# Designing a minibinder for peptidase T

Target, Staphylococcus peptidase T (possibly one domain of it): MKKDIIDRLTKYVIIDTQSDPESNTTPSTEKQWNLLNLLQQELTDLGLETELDDNGYLFATLASNVEADLPTVSFLAHVDTSPDFNATNVNPQIIENYDGNTIKLGDTTRELSQDVFPGLKQVEGHTLMITDGTSLLGADDKAGVVEIMEAVKYLTEHPEIKHGDIRIAFTPDEEIGKGTSRI

Starting binder, 66 residues: RIREIIVEVENKGLKLDNVDIRREGDRIIIDVRASAPEELRPYIVSLDVAEEIARYLLEIVRRAAQ

Predicted complex (target, then binder):
């Protein structure tokens, strides 16, 4: 699962999906369609029913595999990244077994130290994907998109796991306050 | 039933600051966000946390079927 998460996250973070608060369209940028179209393809390949509407809202359903009336479980994540950070030329890098030392971001002067970012203590020993310091990585919310996709893929590969309808909504423009306005 | 699922998942000791679970009628809605401490989100993803979140989503599905 971790290898598949790394591969999928790498594929998504390099796709620019930056939103634009000055735009009057929905999605606010044409860029967002690139990831939405990819996701629709991947969900269809997994056997889910999909709908990508004219406003860039991607819905998918994995049909119930039982006759019983089980609760619907719905997963939500957004595809856009913040307008406040560079989203082009994303170059993710891997640190295995983070040792707690200061992380230098690529060739930049930017560093991540536990003195400035005490949250790094929480991820000691983890495998980290990091930026090279010239862009954001897109953990909010491409990581959520990846986690949902890998969970649903697992369900399609393990039909012994009983479930009701599983629904997905991937939304545009959350970072500019429009994320669920059309659903 | 949905309340029981939420309590059981929290009791497994998985603290997920960026997963919001709510009920709307007969539906369980999980809003999934970043896999990193808040101040680090522009810069990193923990793949270990991402794997834990994916497994957590599967656990919610399993519990909803019980």
């Amino acid at each position: 699962m971790k290898k598949d998460i790394i591969d999928r996250l790498t594929k998504y973070v390099i796709i620019d999906t930056q939103s634009d608060p000055e735009s009057n369209t929905t999605p606010s940028t044409e860029k967002q369609w690139n990831l939405l179209n990819l996701l629709q393809q991947e969900l269809t390949d997994l056997g889910l029913e999909t709908e990508l509407d004219d406003n860039g809202y991607l819905f998918a359903t994995l049909a119930s595999n039982v006759e019983a009336d089980l609760p619907t479980v719905s997963f939500l994540a957004h595809v856009d990244t913040s307008p406040d950070f560079n989203a082009t030329n994303v170059n993710p890098q891997i640190i295995e077994n983070y040792d707690g030392n200061t992380i230098k971001l690529g060739d930049t002067t930017r560093e991540l130290s536990q003195d400035v970012f005490p949250g790094l203590k929480q991820v000691e020993g983890h495998t980290l994907m990091i930026t090279d310091g010239t862009s954001l990585l897109g953990a909010d919310d491409k990581a959520g998109v990846v986690e949902i996709m890998e969970a649903v893929k697992y369900l399609t590969e393990h039909p012994e796991i009983k479930h009701g309808d599983i629904r997905i909504a991937f939304t545009p423009d959350e970072e500019i306050g429009k994320g669920t306005s059309r659903i | 039933r949905i309340r029981e699922i939420i309590v059981e998942v929290e009791n497994k000791g998985l603290k997920l600051d960026n997963v919001d679970i709510r009920r709307e009628g007969d539906r369980i809605i999980i809003d999934v966000r970043a896999s990193a401490p808040e101040e680090l989100r522009p810069y990193i993803v923990s793949l270990d946390v991402a794997e834990e979140i994916a497994r957590y989503l599967l656990e919610i599905v399993r519990r909803a079927a019980q």

The site spans two target strands and a helical surface. Initially, binder strand 3 pairs with target T72–L76, strand 4 pairs around target M129, and the binder's helix lies against target F75, I148 and L155.

Every structure and outcome here comes from computational prediction, with no binding measured. Each mutant is compared with the template, the best design so far. Edits always name binder residues.

## 1. R33M/S35T

Is R33M/S35T an improvement over the template?

Prediction: No, it is on par. On strand 3, R33 gives up a salt bridge to target E174, and T35 replaces serine's hydrogen bond to target E147 with packing against target A143 and E147. The new packing may offset the polar losses.

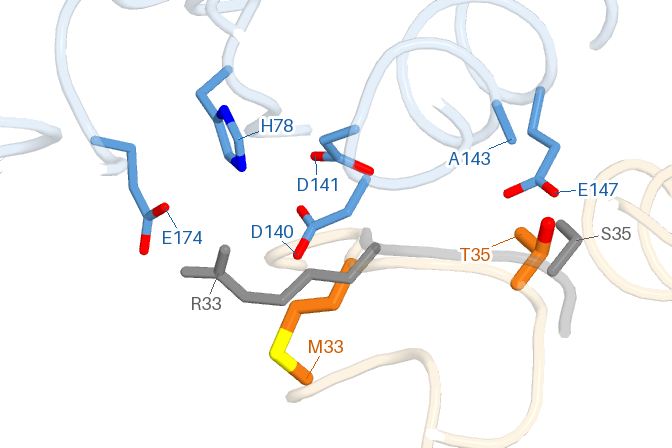
R33M/S35T near target A143, E147 and E174, with old side chains gray, new ones orange and target residues blue. Throughout, dashed lines are the polar contacts of just the one model drawn; the description keeps to bonds found in a majority of the models.

## 2. Y43F

After Y43F, does the binder attach better?

Prediction: No, about as before. This loop residue keeps its backbone hydrogen bond to target T131 and its contact with target L112, while adding target F117. The hydroxyl seems dispensable in this template.

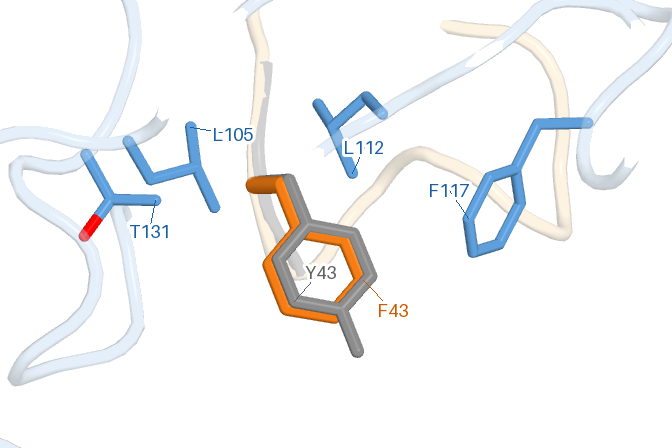
Y43F beside target L112, F117 and T131.

## 3. R27K

Does R27K enhance affinity?

Prediction: No, affinity is comparable. On strand 3, either positive side chain only grazes target T72, so little is at stake.

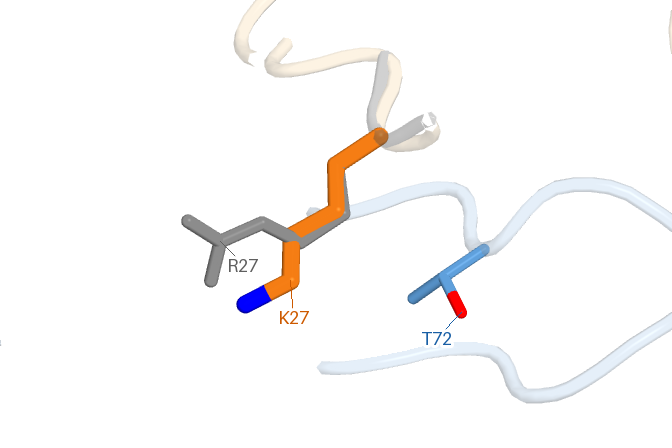
R27K beside target T72.

## 4. R27N/P37N

Is R27N/P37N a good or bad idea for binding?

Prediction: Neither; binding holds steady. N27 still just brushes target T72, while loop residue 37 loses proline's contact with target G119. Binder Y43 and I44 gain contacts with target leucines, perhaps compensating.

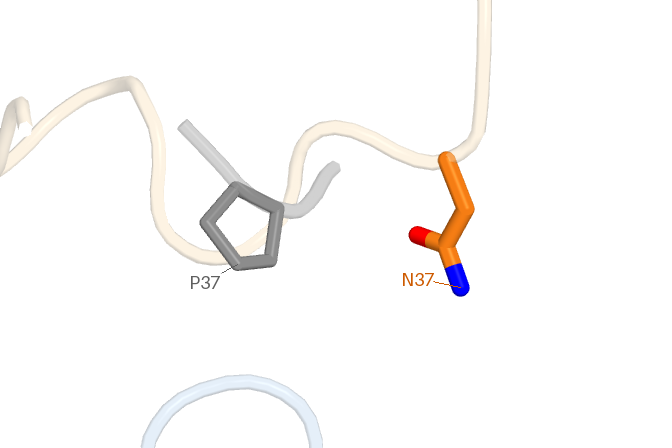
P37N, with the old binder overlaid on the new pose and no target residue close enough to draw.

## 5. L40F/R41K

Does L40F/R41K weaken or strengthen the association?

Prediction: It does neither. Loop residue L40 rests against target F117, G119 and L120, and R41 skims target A139; neither replacement keeps a lasting contact. Binder Y43 gains a hydrogen bond to target R110, which may soften the loss.

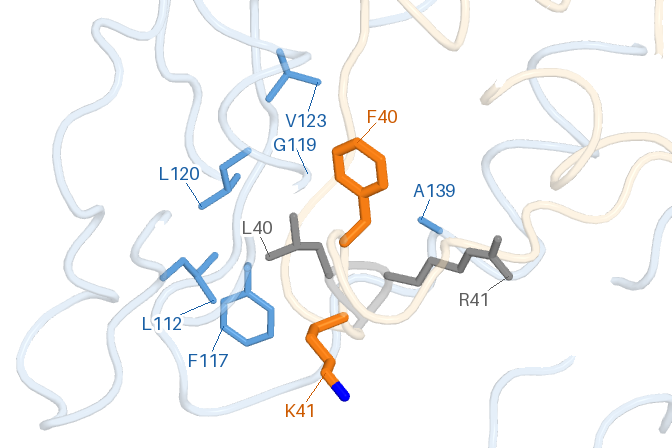
L40F/R41K near target F117, G119, L120 and A139.

## 6. I29W

Does I29W improve on the template?

Prediction: No, it is level. The large ring on strand 3 trades isoleucine's contact with target L76 for target S74, A169 and I183. There appears to be room for bulk, but no reward.

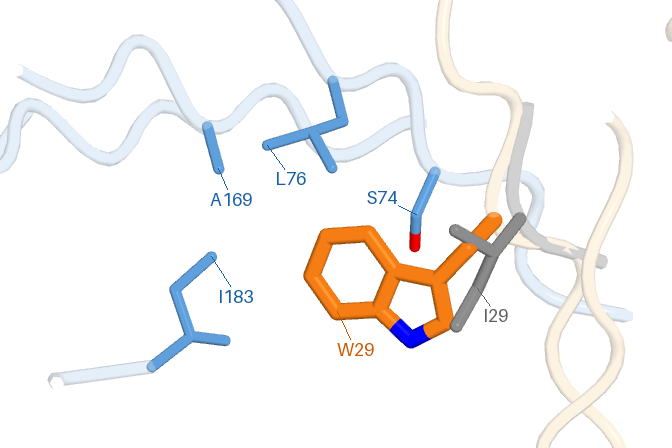
I29W among target S74, L76, A169 and I183.

## 7. I29V/Y43H

Does the binder hold on better with I29V/Y43H?

Prediction: No, much as before. V29 still reaches target L76, and H43 retains target L112 and the backbone bond to target T131. That bond needs no particular side chain, which may explain why all three rings serve at 43.

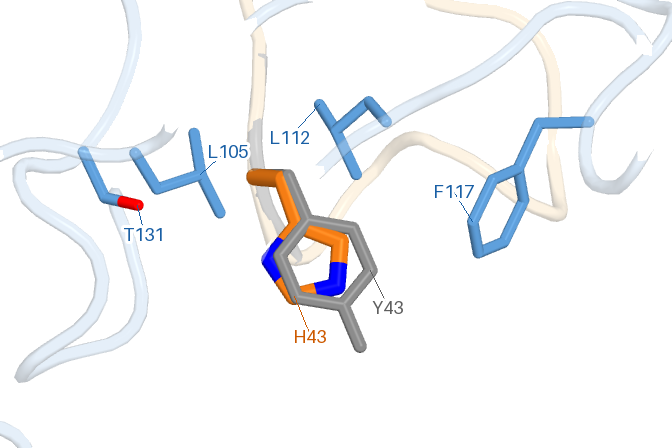
Y43H beside target L112 and T131.

## 8. S35E/V49Y

Does S35E/V49Y show enhanced affinity?

Prediction: Yes, greatly enhanced, and this mutant becomes the template. On strand 3, position 35 loses its hydrogen bond to target E147 and leaves the interface. In the helix, where V49 only grazed target H126, Y49 lies against target V123 and H126 and hydrogen-bonds to the backbone of target Q122.

The binding arrangement also changes: strand 1 replaces strand 3 along the target strand, with binder R3 and I5 forming backbone bonds to target T72. This mutant alone cannot tell us which edit is responsible.

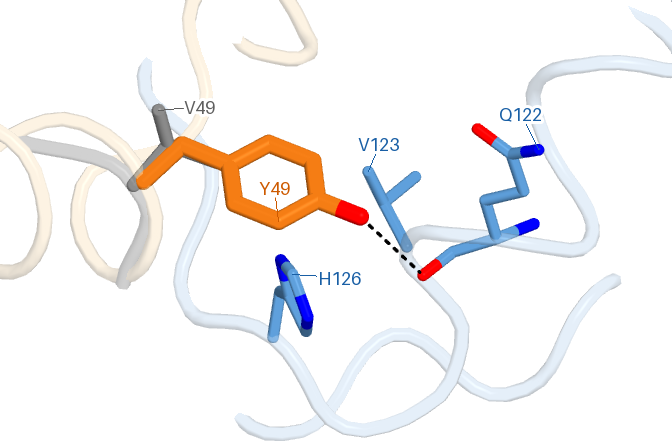
V49Y beside target Q122, V123 and H126.

## 9. K12M

Is K12M good or bad for binding?

Prediction: Bad; binding drops sharply. Loop residue K12 lies against target D140, a contact methionine loses. Strand 1 releases target T72, and strand 3 returns there. A positive charge beside the aspartate may help hold strand 1 in place.

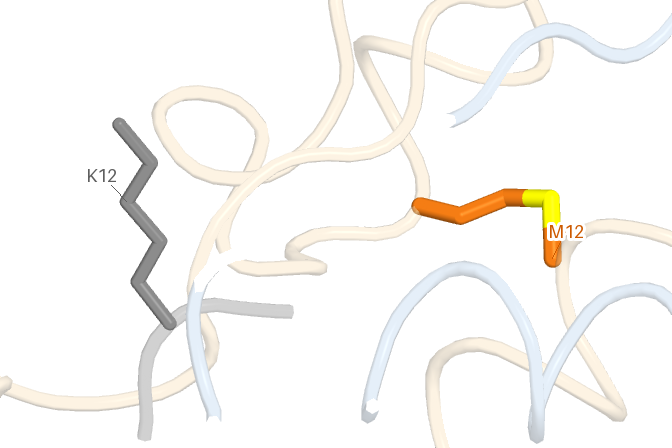
K12M, with the old binder overlaid on the new pose and no target residue near enough to show.

## 10. Y49V

Does Y49V strengthen or weaken the association?

Prediction: It strengthens it, giving a new template. Valine surrenders tyrosine's contacts with target Q122 and V123 and only skims target H126. Binder L14 now reaches target V123, so the ring may have been in its way.

S35E is now the only difference from the start, so it accounts for the large predicted gain. Perhaps glutamate would be repelled by target E147 in the original arrangement, as uncharged serine and threonine would not, tipping the balance toward strand 1.

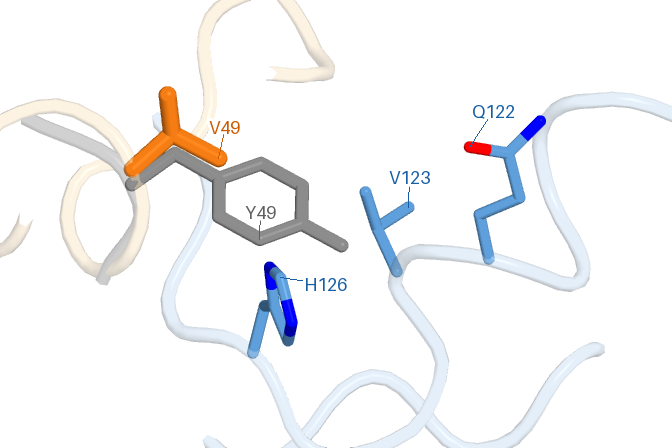
Y49V near target Q122, V123 and H126.

## 11. N18D/E52R

Is N18D/E52R a step forward?

Prediction: No, it is on par. Position 18 on strand 2 and position 52 in the helix stay clear of the target before and after, consistent with their tolerating these charge changes.

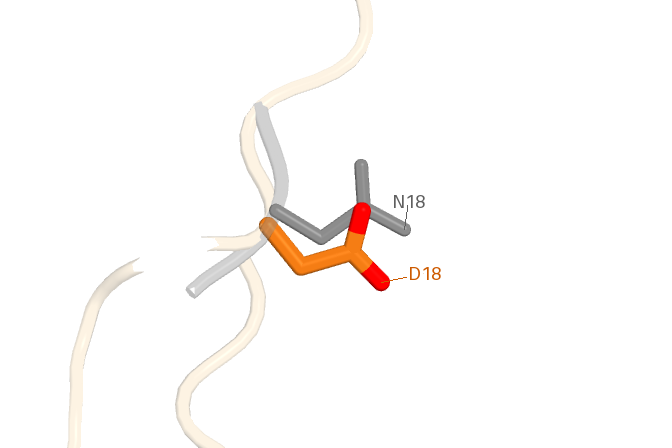
N18D, with no target residue close enough to draw.

## 12. I53Y/L57M

After I53Y/L57M, does the binder attach better?

Prediction: No, far less well. Both helix positions keep their partners: target E147 for 53, and target F75, E147, I148 and A151 for 57. The contacts do not explain the drop. A bulky ring or flexible methionine may fit poorly, but neither is tested alone.

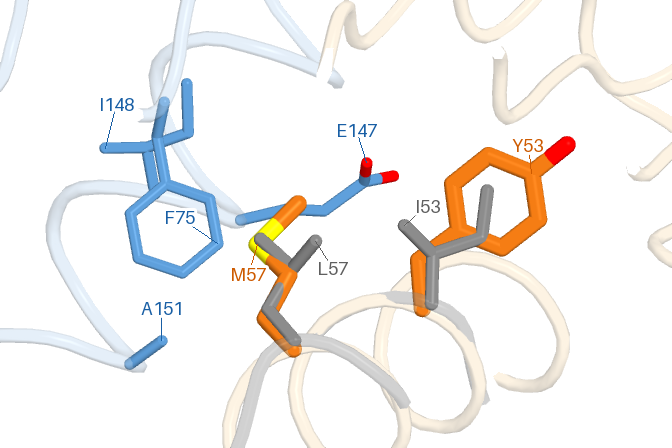
I53Y/L57M against target F75, E147, I148 and A151.

## 13. E52R

Does E52R alone enhance affinity?

Prediction: No, it is comparable. Neither side chain at this helix position engages the target. Binder R3 loses its salt bridge to target D69, apparently at little cost.

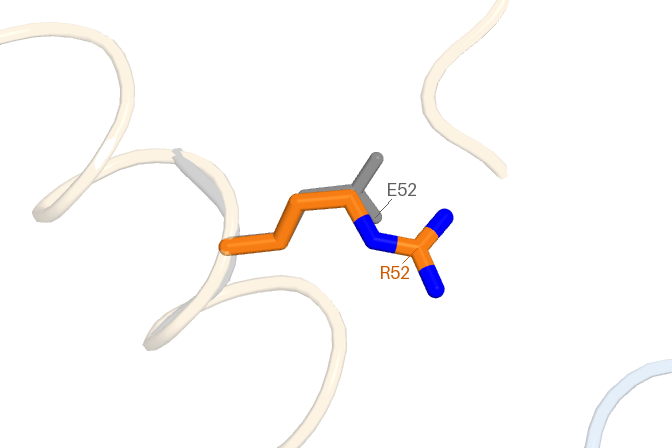
E52R, with no target residue within drawing range.

## 14. R63E

Is R63E a good idea for binding?

Prediction: No; binding falls steeply. Position 63, near the helix end, touches the target in neither form. Elsewhere, binder N11 and L40 lose packing against target E147 and L120. Any effect is presumably indirect, and local contacts cannot explain it.

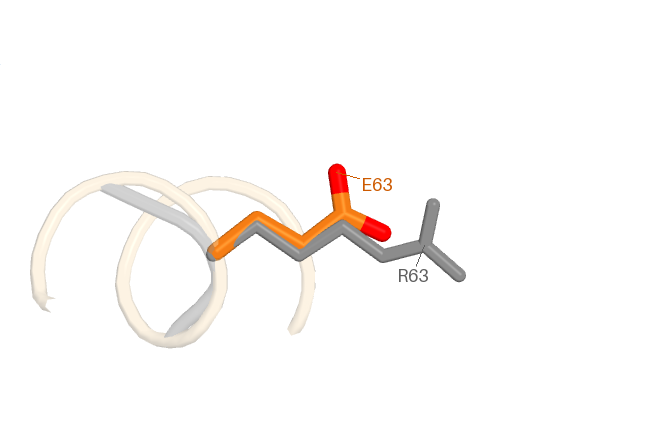
R63E, with no target residue near enough to show.

## 15. R55Q

Does R55Q weaken or strengthen the association?

Prediction: It weakens it greatly. In the helix, arginine lies against target M1, which the shorter glutamine hardly reaches. The binder repositions, with strand 3 displacing strand 1. Arginine's length or charge may support the strand 1 arrangement.

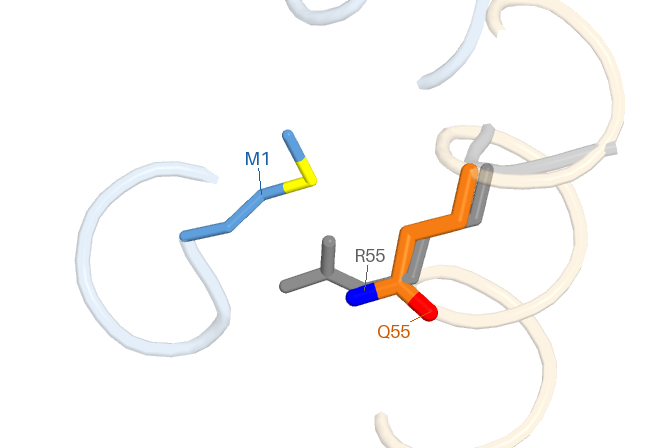
R55Q beside target M1.

## 16. E10M

Is E10M an improvement?

Prediction: No, it is a large step backward. On strand 1, E10 sits close to target D140 and E174, so removing its charge might seem helpful. Yet methionine makes no lasting contact, and strand 3 again takes over the pairing. The local contacts do not reveal why glutamate is preferred.

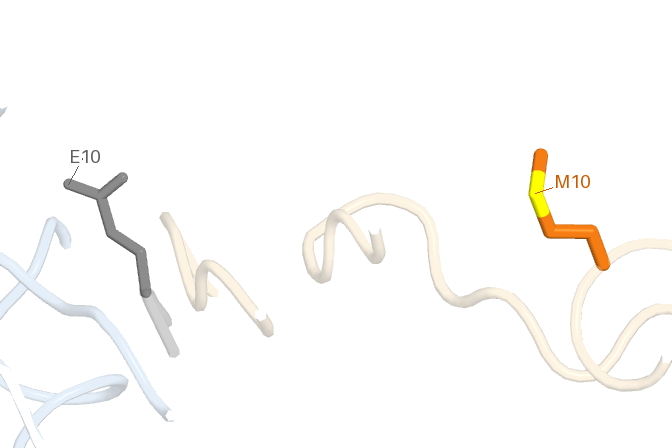
E10M, with the old binder overlaid on the new pose and no target residue close enough to draw.

## 17. L14D/L57Q

Does the binder attach better with L14D/L57Q?

Prediction: No, much less well. D14 on strand 2 still meets target V123. Q57 in the helix keeps target F75, I148 and A151 but loses target E147. Both edits put polar groups against hydrophobic surfaces, a plausible cost that cannot be assigned to either alone.

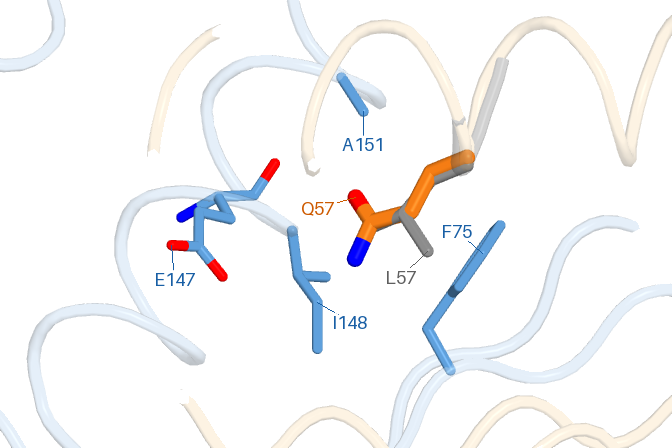
L57Q near target F75, E147, I148 and A151.

## 18. E52R/R63E

Does E52R/R63E show enhanced affinity?

Prediction: No, it is comparable, and the template stays. Neither helix position contacts the target before or after. E52R nonetheless cancels the large predicted penalty of R63E, possibly by restoring the binder's net charge.

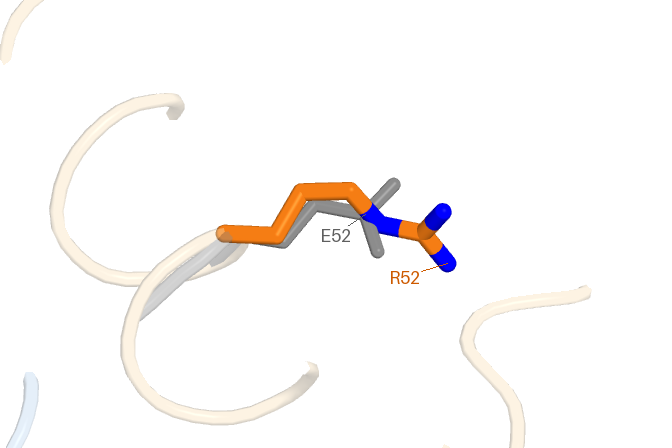
E52R, with no target residue in drawing range.

## What the predictions favor

The best design carries only S35E and is predicted to bind far better than the start, through a confidently modelled interface.

Final binder: RIREIIVEVENKGLKLDNVDIRREGDRIIIDVRAEAPEELRPYIVSLDVAEEIARYLLEIVRRAAQ

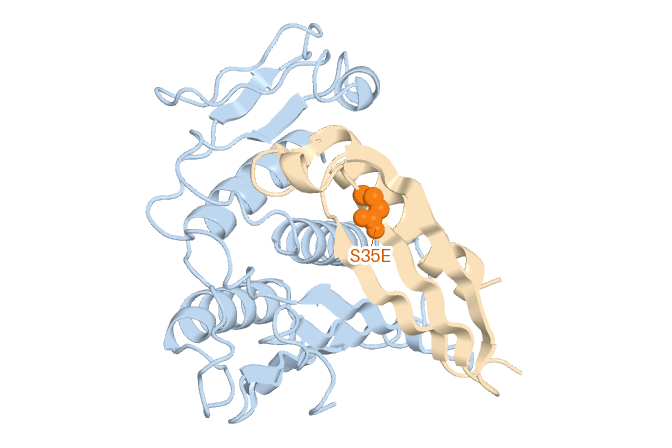
The final complex, with the target pale blue, the binder pale orange and the changed side chain as orange spheres.

The predictions favor backbone pairing on two fronts: binder R3, I5, V7 and V9 along target T72–L76, and binder Y43, V45 and L47 along target T127–T131. Glutamate at 35 promotes the first without itself touching the target.

Aliphatic side chains supply much of the modelled packing. Binder V7, V9, L57, L58 and V61 cover the patch around target F75, I148, A151 and L155, while binder L40 and I44 meet target L112. Among polar contacts, binder D48 forms a salt bridge with target K2, and binder N11 hydrogen-bonds to target E147. Most of these positions were never varied.

The predictions also favor keeping binder E10, K12 and R55, and valine over tyrosine at 49. They argue against I53Y/L57M, L14D/L57Q and an uncompensated R63E. Above all, avoid edits that hand the pairing back from strand 1 to strand 3, however attractive their local chemistry looks.